# Side-chain chemistry at an antibody interface with an HTH cro/C1-type protein

A site made of helices and short loops poses a mixed chemical problem. Charged side chains, nonpolar patches and exposed backbone lie close together, and a binder must cover them while compensating polar groups for the water they lose. Here the target is an HTH cro/C1-type domain-containing protein, and the binder is an antibody Fv.

Target sequence: MSPAENDDELTGIHCRLDELLSERGMTLTQLSALVGVSIVNLSVLKNDRARAIRYSTLRAICEALQCEVGDLLVLAR

Starting design: VH: QVQLVQSGAEVKKPGASVKVSCKAFGYTFSRSYLHWVRQAPGQGLEWVGWIHTVAGFTNYAQKFQGRVTMTRDTSISTAYMELSRLRSDDTAVYYCARLKLGRRGDTIWGQGTMVTVSS VL: DIQMTQSPSSVSASVGDRVTIACRASESIGDLLNWYQQRPGKAPQLLIYAADKLESGVPSRFSGSGSGTDFTLTINSLQPEDFATYYCQQNKKFPITFGGGTKLEIK

Backbone model:
């Protein structure tokens, strides 16, 4: 099984990372530096391809973006 | 128990610079955003920008780009705002504040620093 | 930038009166609206966040309502300490923007 070939599998969760970065005037690179997560891993999250996220990572992202978990992650339609 | 304490009033001539300090007490200075907001006499509130106290990232309102510099010294829990090339319409009370975006309360404001720019 | 329009700019009222102050955003901000009270010579103090939630220690005679673009602050049964200037502030995105203020004066 290739992860790249199976990126059409929907998790049912949409990440609002792009919107929040824009609202906060923050780049993905700045967020990466603040939370200690690679730009590659943040991009996976941003594009709705993450299958899991550690609670510590989730907390760090929400602290940096000044948001709640439910502002960041929503159910996809 | 949480306080932001600012430096004293300043009187400056046009063309000079001013640097206002804001010291935090009773909370963790790290991992927070500190905002600067000013208020000209008899006028409303105007956001100047923010600094992330650990990373040093800054975000300035367009109006102040190129004239404002925000810095901090985490070892003494102090943030600074420097405004250069002062003009008379920069006369205002300058506040530092811990503000949070979103559905959050619990804001903290400094007492304000009057900066007067006059010939 | 999100422009905040506040009305009226001033109100004359008596102790015991009910006062309503309006605030309009130039685009939808959901419920992300704060209200501040500012007394002369003092820093602003948060009264209401998230449009309708009272900050700790704020008397229940203050209330907020609205969502989207139209918001109100209501003060029931004015007290002498309520004569101040009131500001709304959108809390959705940078740059943070404030309404022009409403000065509440004793009649």
């Amino acid at each position: 099984m290739s992860p790249a070939e199976n990126d059409d599998e929907l998790t049912g969760i949409h990440c609002r990372l792009d919107e929040l970065l824009s609202e906060r005037g923050m780049t993905l690179t700045q967020l990466s530096a603040l939370v200690g997560v690679s730009i590659v891993n943040l991009s996976v999250l941003k594009n709705d391809r993450a299958r899991a996220i550690r609670y510590s990572t989730l907390r760090a992202i929400c602290e940096a973006l000044q948001c709640e978990v439910g502002d960041l992650l929503v159910l996809a339609r | 128990q949480v306080q932001l304490v600012q430096s004293g009033a300043e009187v400056k001539k046009p063309g000079a610079s001013v640097k206002v300090s804001c010291k935090a007490f009773g909370y963790t200075f790290s991992r927070s955003y500190l905002h600067w907001v000013r208020q000209a006499p008899g006028q409303g509130l105007e956001w100047v920008g923010w600094i992330h106290t650990v990373a040093g990232f800054t975000n300035y309102a367009q109006k102040f780009q190129g004239r404002v510099t925000m810095t901090r010294d985490t070892s003494i829990s102090t943030a600074y705002m420097e405004l250069s090339r002062l003009r008379s319409d920069d006369t205002a009370v300058y506040y530092c504040a811990r503000l949070k975006l979103g559905r959050r309360g619990d804001t903290i404001w400094g007492q304000g620093t009057m900066v007067t720019v006059s010939s | 930038d999100i422009q905040m329009t506040q009305s009226p700019s001033s109100v004359s009222a008596s102790v015991g009166d009910r006062v309503t102050i309006a605030c309009r955003a130039s685009e939808s901000i959901g419920d992300l609206l704060n209200w501040y009270q500012q007394r002369p010579g003092k820093a602003p103090q948060l009264l209401i966040y998230a449009a309708d939630k009272l900050e700790s220690g704020v008397p229940s005679r203050f209330s907020g309502s609205g969502s989207g673009t139209d918001f109100t602050l209501t003060i029931n049964s004015l007290q002498p300490e309520d004569f101040a200037t009131y500001y709304c502030q959108q809390n959705k995105k940078f740059p943070i923007t404030f309404g022009g203020g409403t000065k509440l004066e004793i009649k």

All structures and binding outcomes are computed predictions, not measurements. Numbering is sequential along each chain. Binder residues are marked VH or VL, and unmarked residues belong to the target. Each step modifies the parent sequence, the best design so far, and only improvements are carried forward.

## 1. VH W50D + N59S

In CDR-H2, VH Trp50 grazes Arg24, and VH Asn59 grazes Arg24 and Gly25. Under these swaps, predicted binding is worse. The complex cannot be modelled reliably, so lost aromatic bulk is only a possible cause.

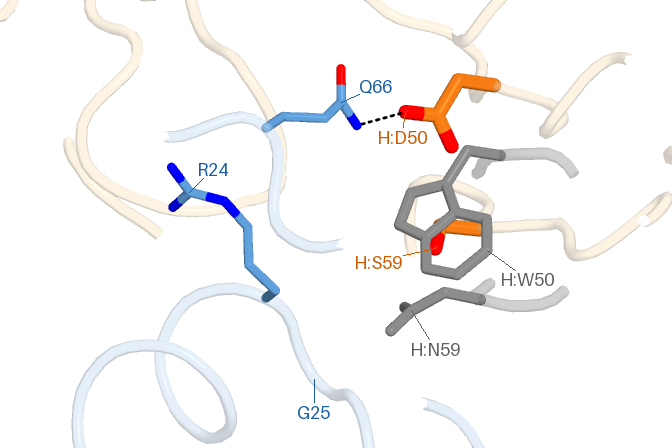
VH W50D + N59S near Arg24, Gly25 and Gln66, with old side chains gray, new ones orange and target residues blue. Only one of the repeated predictions is pictured each time, with dashes for its possible hydrogen bonds; the text follows the consensus of the predictions, so the two can differ.

## 2. VH Y33N + VL F94Y

VH Tyr33, in CDR-H1, hydrogen-bonds to the Ala64 backbone and rests against Gln66. VL Phe94, in CDR-L3, contacts Arg24 and shares a backbone hydrogen bond with Glu23. The swaps are predicted to leave a far weaker binder. No dependable structure emerges, though removing a ring seems more disruptive than adding a hydroxyl.

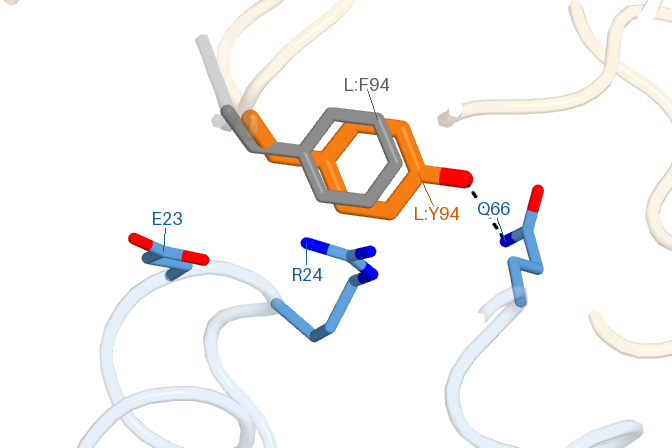
VL F94Y beside Glu23, Arg24 and Gln66.

## 3. VH L99T + K100H

Both original CDR-H3 residues only brush Gln66. Swapped into the parent sequence, the pair hardly alters modelled binding. Both replacements remain marginal contacts, which may explain the tolerance.

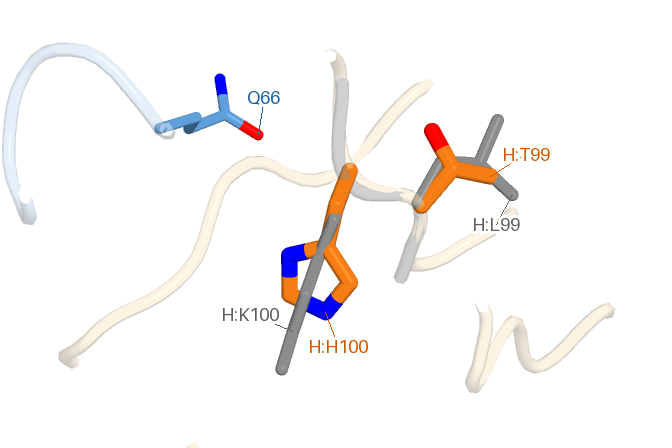
VH L99T + K100H near Gln66.

## 4. VH L101F + VL F94E

VH Leu101 and VL Phe94 both lie against Arg24, while their backbones bond to Gln66 and Glu23, respectively. Carrying both swaps, the binder forms a stronger predicted interaction and becomes the parent sequence.

VH Phe101 covers Arg24 and Gln66, and VL Glu94 preserves its predecessor's contacts. A flat ring and a negative charge could each suit arginine, but this step cannot separate them.

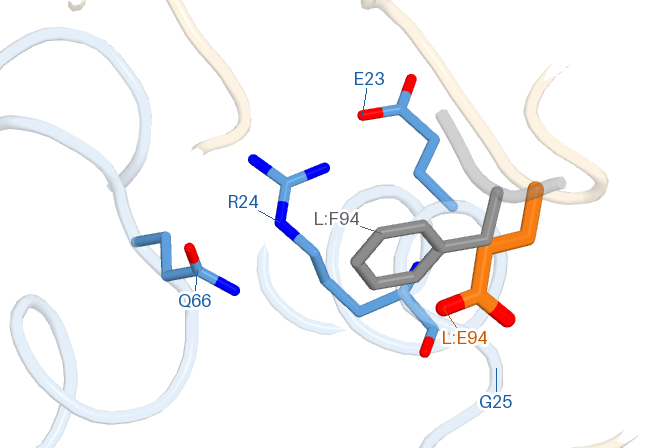
VL F94E with Glu23, Arg24, Gly25 and Gln66.

## 5. VL K93R

VL Lys93, in CDR-L3, leans on Glu23. For predicted binding, K93R is roughly neutral. Arginine keeps the contact, plausibly because it too is long and positively charged.

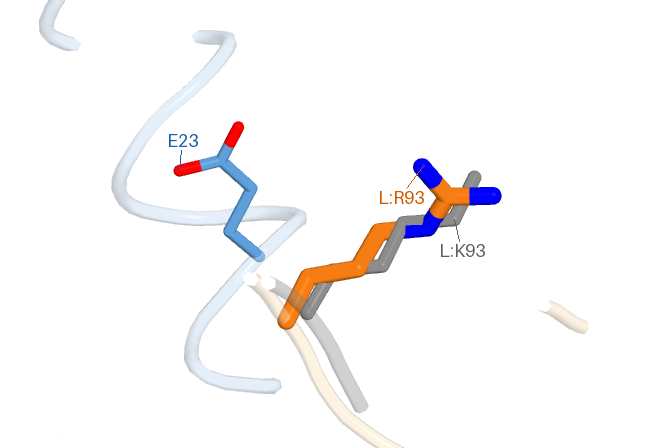
VL K93R beside Glu23.

## 6. VH A55G + VL K93H

VH Ala55, in CDR-H2, skims Leu34, while VL Lys93 contacts Glu23. Under these swaps, computed binding is far worse.

Both contacts persist, but VH Arg103 loses its salt bridge with Asp71, and VL Lys92 trades its backbone bond to Arg24 for a Glu23 salt bridge. Glycine may loosen its loop, or mostly neutral histidine may suit Glu23 poorly.

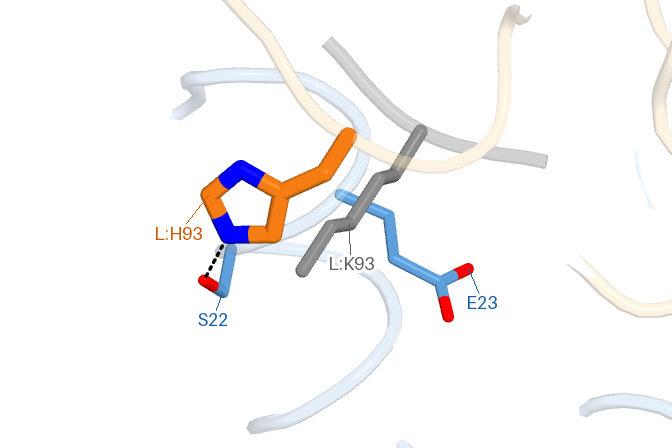
VL K93H near Ser22 and Glu23.

## 7. VH F57Y + VL E94H

VH Phe57, in CDR-H2, spans helical Gln30, Ala33 and Leu34; VL Glu94 meets Glu23 and Arg24. The swaps are expected to leave about as good a binder.

VH Tyr57 retains only Gln30, while VL His94 shifts onto Gly25 and keeps the backbone bond to Glu23. A new bond from VH Asn59 to the Gly25 backbone may offset the lost packing.

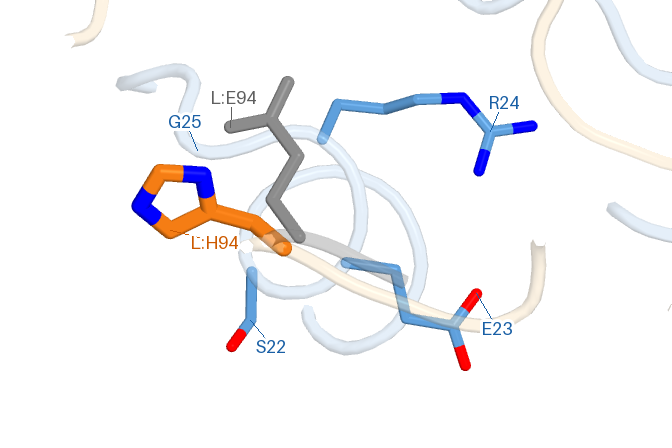
VL E94H alongside Ser22 through Gly25.

## 8. VH H52Y

VH His52, in CDR-H2, sits against Leu34. Introduced into the parent sequence, H52Y greatly boosts predicted binding and is kept.

Tyrosine still contacts Leu34, while VH Trp50 and VH Asn59 gain hydrogen bonds to the Arg24 backbone and CDR-L3 gives up some contacts. The larger ring may help by reseating CDR-H2.

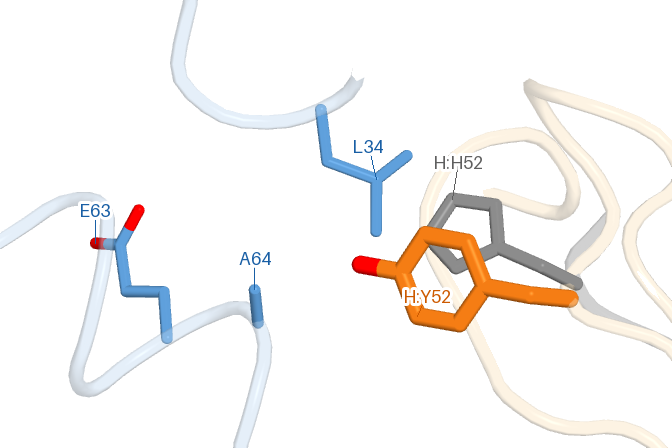
VH H52Y with Leu34, Glu63 and Ala64.

## 9. VH R104N

VH Arg104, in CDR-H3, contacts Gln66, bonds to the Cys67 backbone and forms a salt bridge with Glu68. With R104N, the modelled interaction roughly matches that of the parent sequence. Asparagine merely grazes Gln66, suggesting that the lost polar contacts barely repay their desolvation cost.

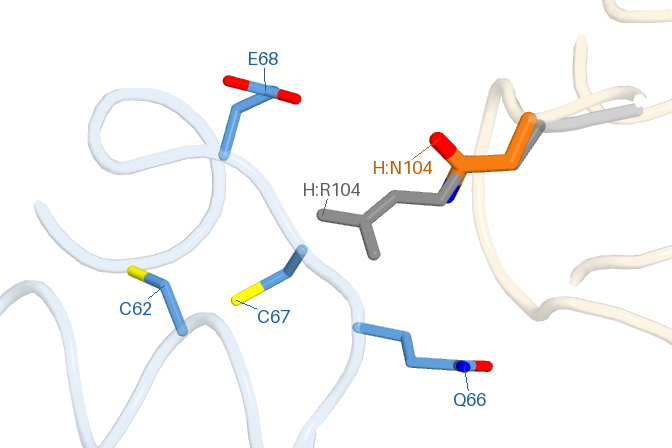
VH R104N near Cys62, Gln66, Cys67 and Glu68.

## 10. VH W50F + VL K93H

VH Trp50 hydrogen-bonds to the Arg24 backbone, and VL Lys93 contacts Glu23. For predicted binding, the pair is highly detrimental.

Phenylalanine lacks the indole NH and loses that bond, while histidine stays against Glu23. The missing donor is a plausible cause, but VL K93H also accompanies the loss in step 6.

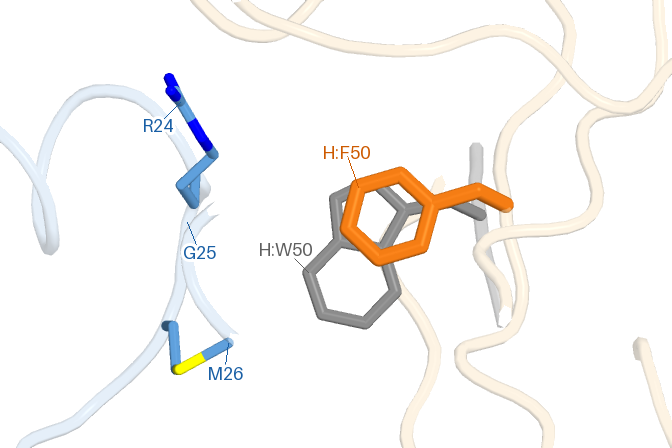
VH W50F beside Arg24, Gly25 and Met26.

## 11. VH R31S + F101L

VH Arg31, in CDR-H1, has no stable target contact; VH Phe101 covers Arg24 and bonds through its backbone to Gln66. Under these swaps, modelled binding is much worse.

Leucine keeps both contacts, yet VH Tyr33 loses Met26, and VH Asn59 loses Arg24 and Gly25. The ring may therefore support the fit of other residues.

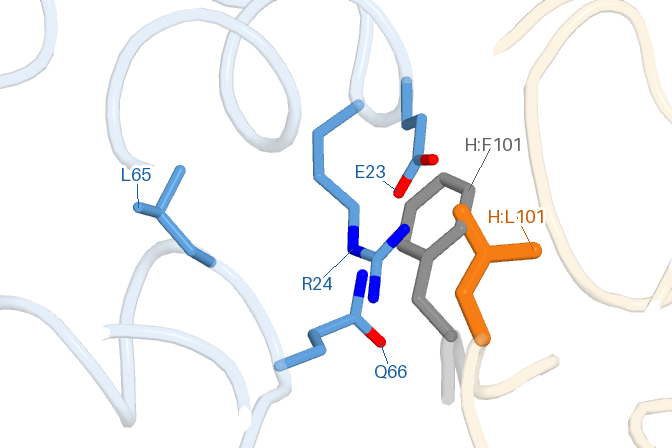
VH F101L among Glu23, Arg24, Leu65 and Gln66.

## 12. VH Y33K

VH Tyr33 lies against Met26 and Gln66 and bonds to the Ala64 backbone. Swapping in lysine is predicted to leave a far weaker binder.

Lysine only brushes Arg24 and Gln66, and both CDR-H2 bonds to the Arg24 backbone disappear. A flexible cation apparently cannot replace a rigid ring with a well-placed hydroxyl.

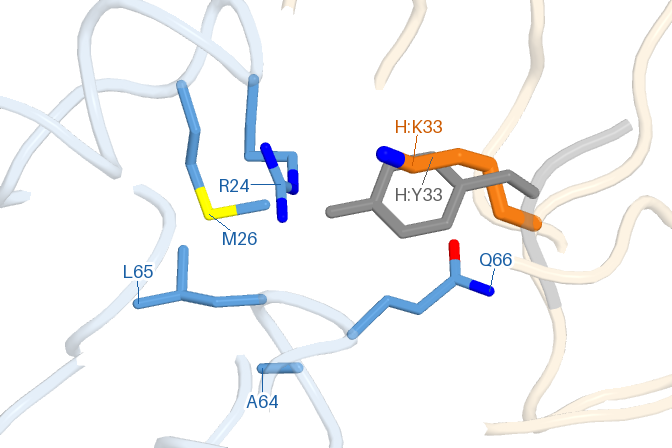
VH Y33K with Arg24, Met26, Ala64 and Gln66.

## 13. VH R31Q + VL K92T

VH Arg31 lacks a lasting partner, whereas VL Lys92, in CDR-L3, forms a salt bridge with Glu23 near the like-charged Arg16. In the parent sequence, these swaps severely impair computed binding. Threonine scarcely reaches Glu23 or Arg24, making the lost charge pair a likely contributor.

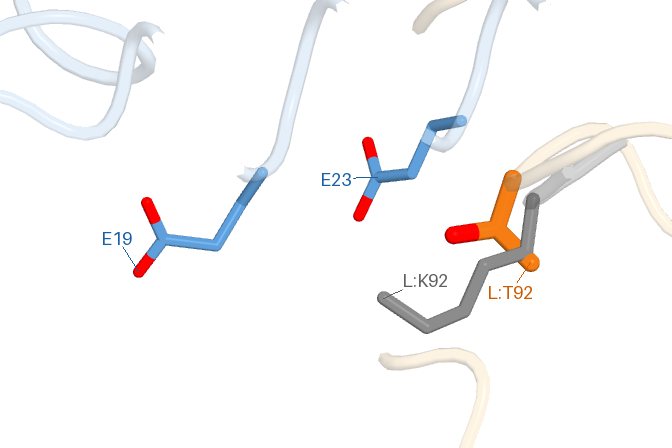
VL K92T near Glu19 and Glu23.

## 14. VH R31S

VH Arg31, with no persistent contact, now changes alone. Carrying R31S, the binder about matches the parent sequence in predicted affinity. Serine is equally unengaged. This points to VH F101L as the cause in step 11 and, less directly, to VL K92T in step 13.

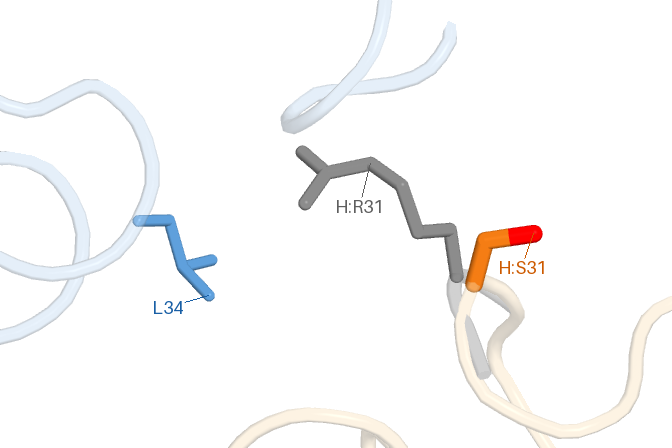
VH R31S shown with Leu34.

## 15. VH G102I

VH Gly102, in CDR-H3, lightly touches Arg24 and Gln66. For modelled binding, G102I is strongly detrimental. Isoleucine instead grazes Leu20 and Asp71, while VH Asn59 and VL Glu94 lose their packing against Gly25. A branched side chain probably distorts a loop conformation that glycine permits.

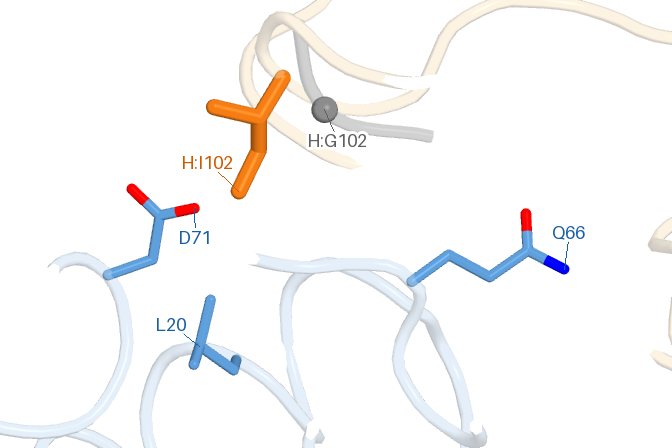
VH G102I near Leu20, Gln66 and Asp71.

## 16. VH K100F + VL E94V

VH Lys100 now rests on Gln66; VL Glu94 contacts Gly25 and bonds to the Glu23 backbone. Under these swaps, predicted binding is better, and both are kept.

Phenylalanine stays on Gln66, while valine contacts Arg24 and preserves the backbone bond. Nonpolar groups may be cheaper to bury than the charges they replace, although neither swap is tested alone.

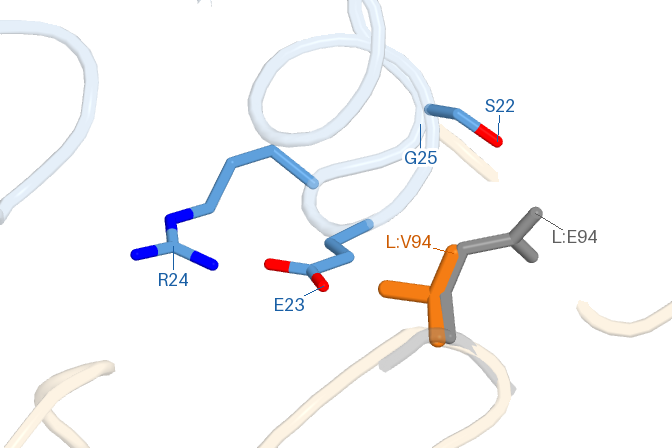
VL E94V alongside Ser22 through Gly25.

## 17. VH F101T + G102N

VH Phe101 engages Arg24 and Gln66, which VH Gly102 only skims. The swaps are expected to leave a much weaker binder. Threonine holds no stable contact, and asparagine just reaches Glu68. Losing either the ring or the glycine could account for this, as steps 11 and 15 suggest.

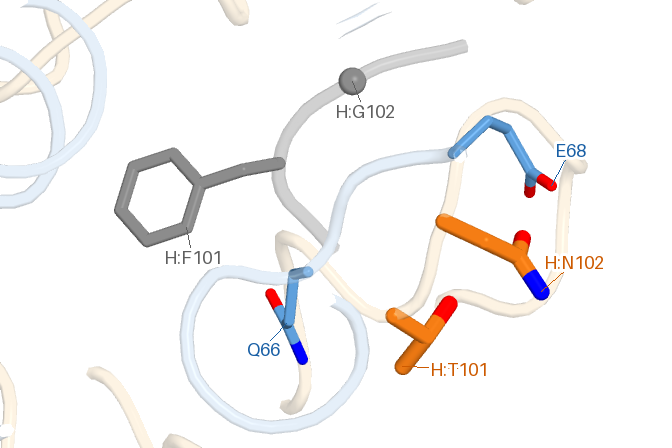
VH F101T + G102N near Gln66 and Glu68, with the old binder superposed on the new pose.

## 18. VH Y52H

VH Tyr52 contacts Leu34, and this swap restores the starting residue. Placed in the parent sequence, it leaves predicted binding essentially unaltered.

Histidine still meets Leu34, though VH Trp50 loses its packing against Arg24. The contacts do not explain the contrast with step 8; tyrosine's advantage may depend on the surrounding sequence.

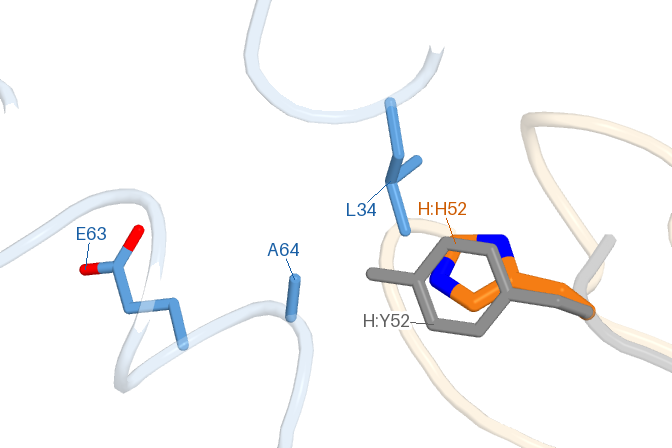
VH Y52H with Leu34, Glu63 and Ala64.

## What the predictions favor

The best design comes from step 16 and carries VH H52Y + K100F + L101F and VL F94V. Its interface is modelled with confidence, and it is predicted to bind far better than the start.

Final design: VH: QVQLVQSGAEVKKPGASVKVSCKAFGYTFSRSYLHWVRQAPGQGLEWVGWIYTVAGFTNYAQKFQGRVTMTRDTSISTAYMELSRLRSDDTAVYYCARLFFGRRGDTIWGQGTMVTVSS VL: DIQMTQSPSSVSASVGDRVTIACRASESIGDLLNWYQQRPGKAPQLLIYAADKLESGVPSRFSGSGSGTDFTLTINSLQPEDFATYYCQQNKKVPITFGGGTKLEIK

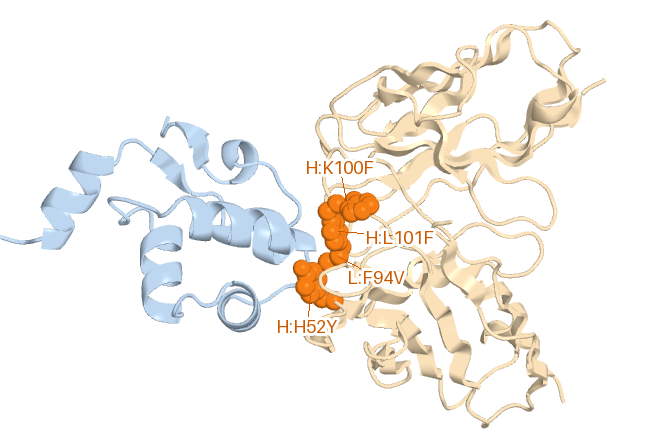
The final complex, with the target pale blue, the binder pale orange and side chains differing from the start as orange spheres.

The predictions favor aromatic packing around Arg24 and Gln66, secured by hydrogen bonds to the target's backbone. VH Tyr33 and VH Phe101 are the best-supported anchors, with VH Gly102 apparently preserving loop shape. VH Trp50 and VH Asn59 bond to backbone at Arg24 and Gly25, VH Phe100 adds a ring against Gln66, and rings at VH positions 52 and 57 cover Leu34.

Long cationic side chains appear preferred at VL positions 92 and 93, facing Glu23, while VH Arg103 pairs with Asp71. VL position 94 keeps its backbone bond with varied side chains, and VH positions 31 and 104 can each lose their charge at little predicted cost. The models argue against stripping the anchoring rings or adding bulk at VH position 102 and, less certainly because the swaps come in pairs, against replacing VH Trp50 or removing positive charge beside Glu23.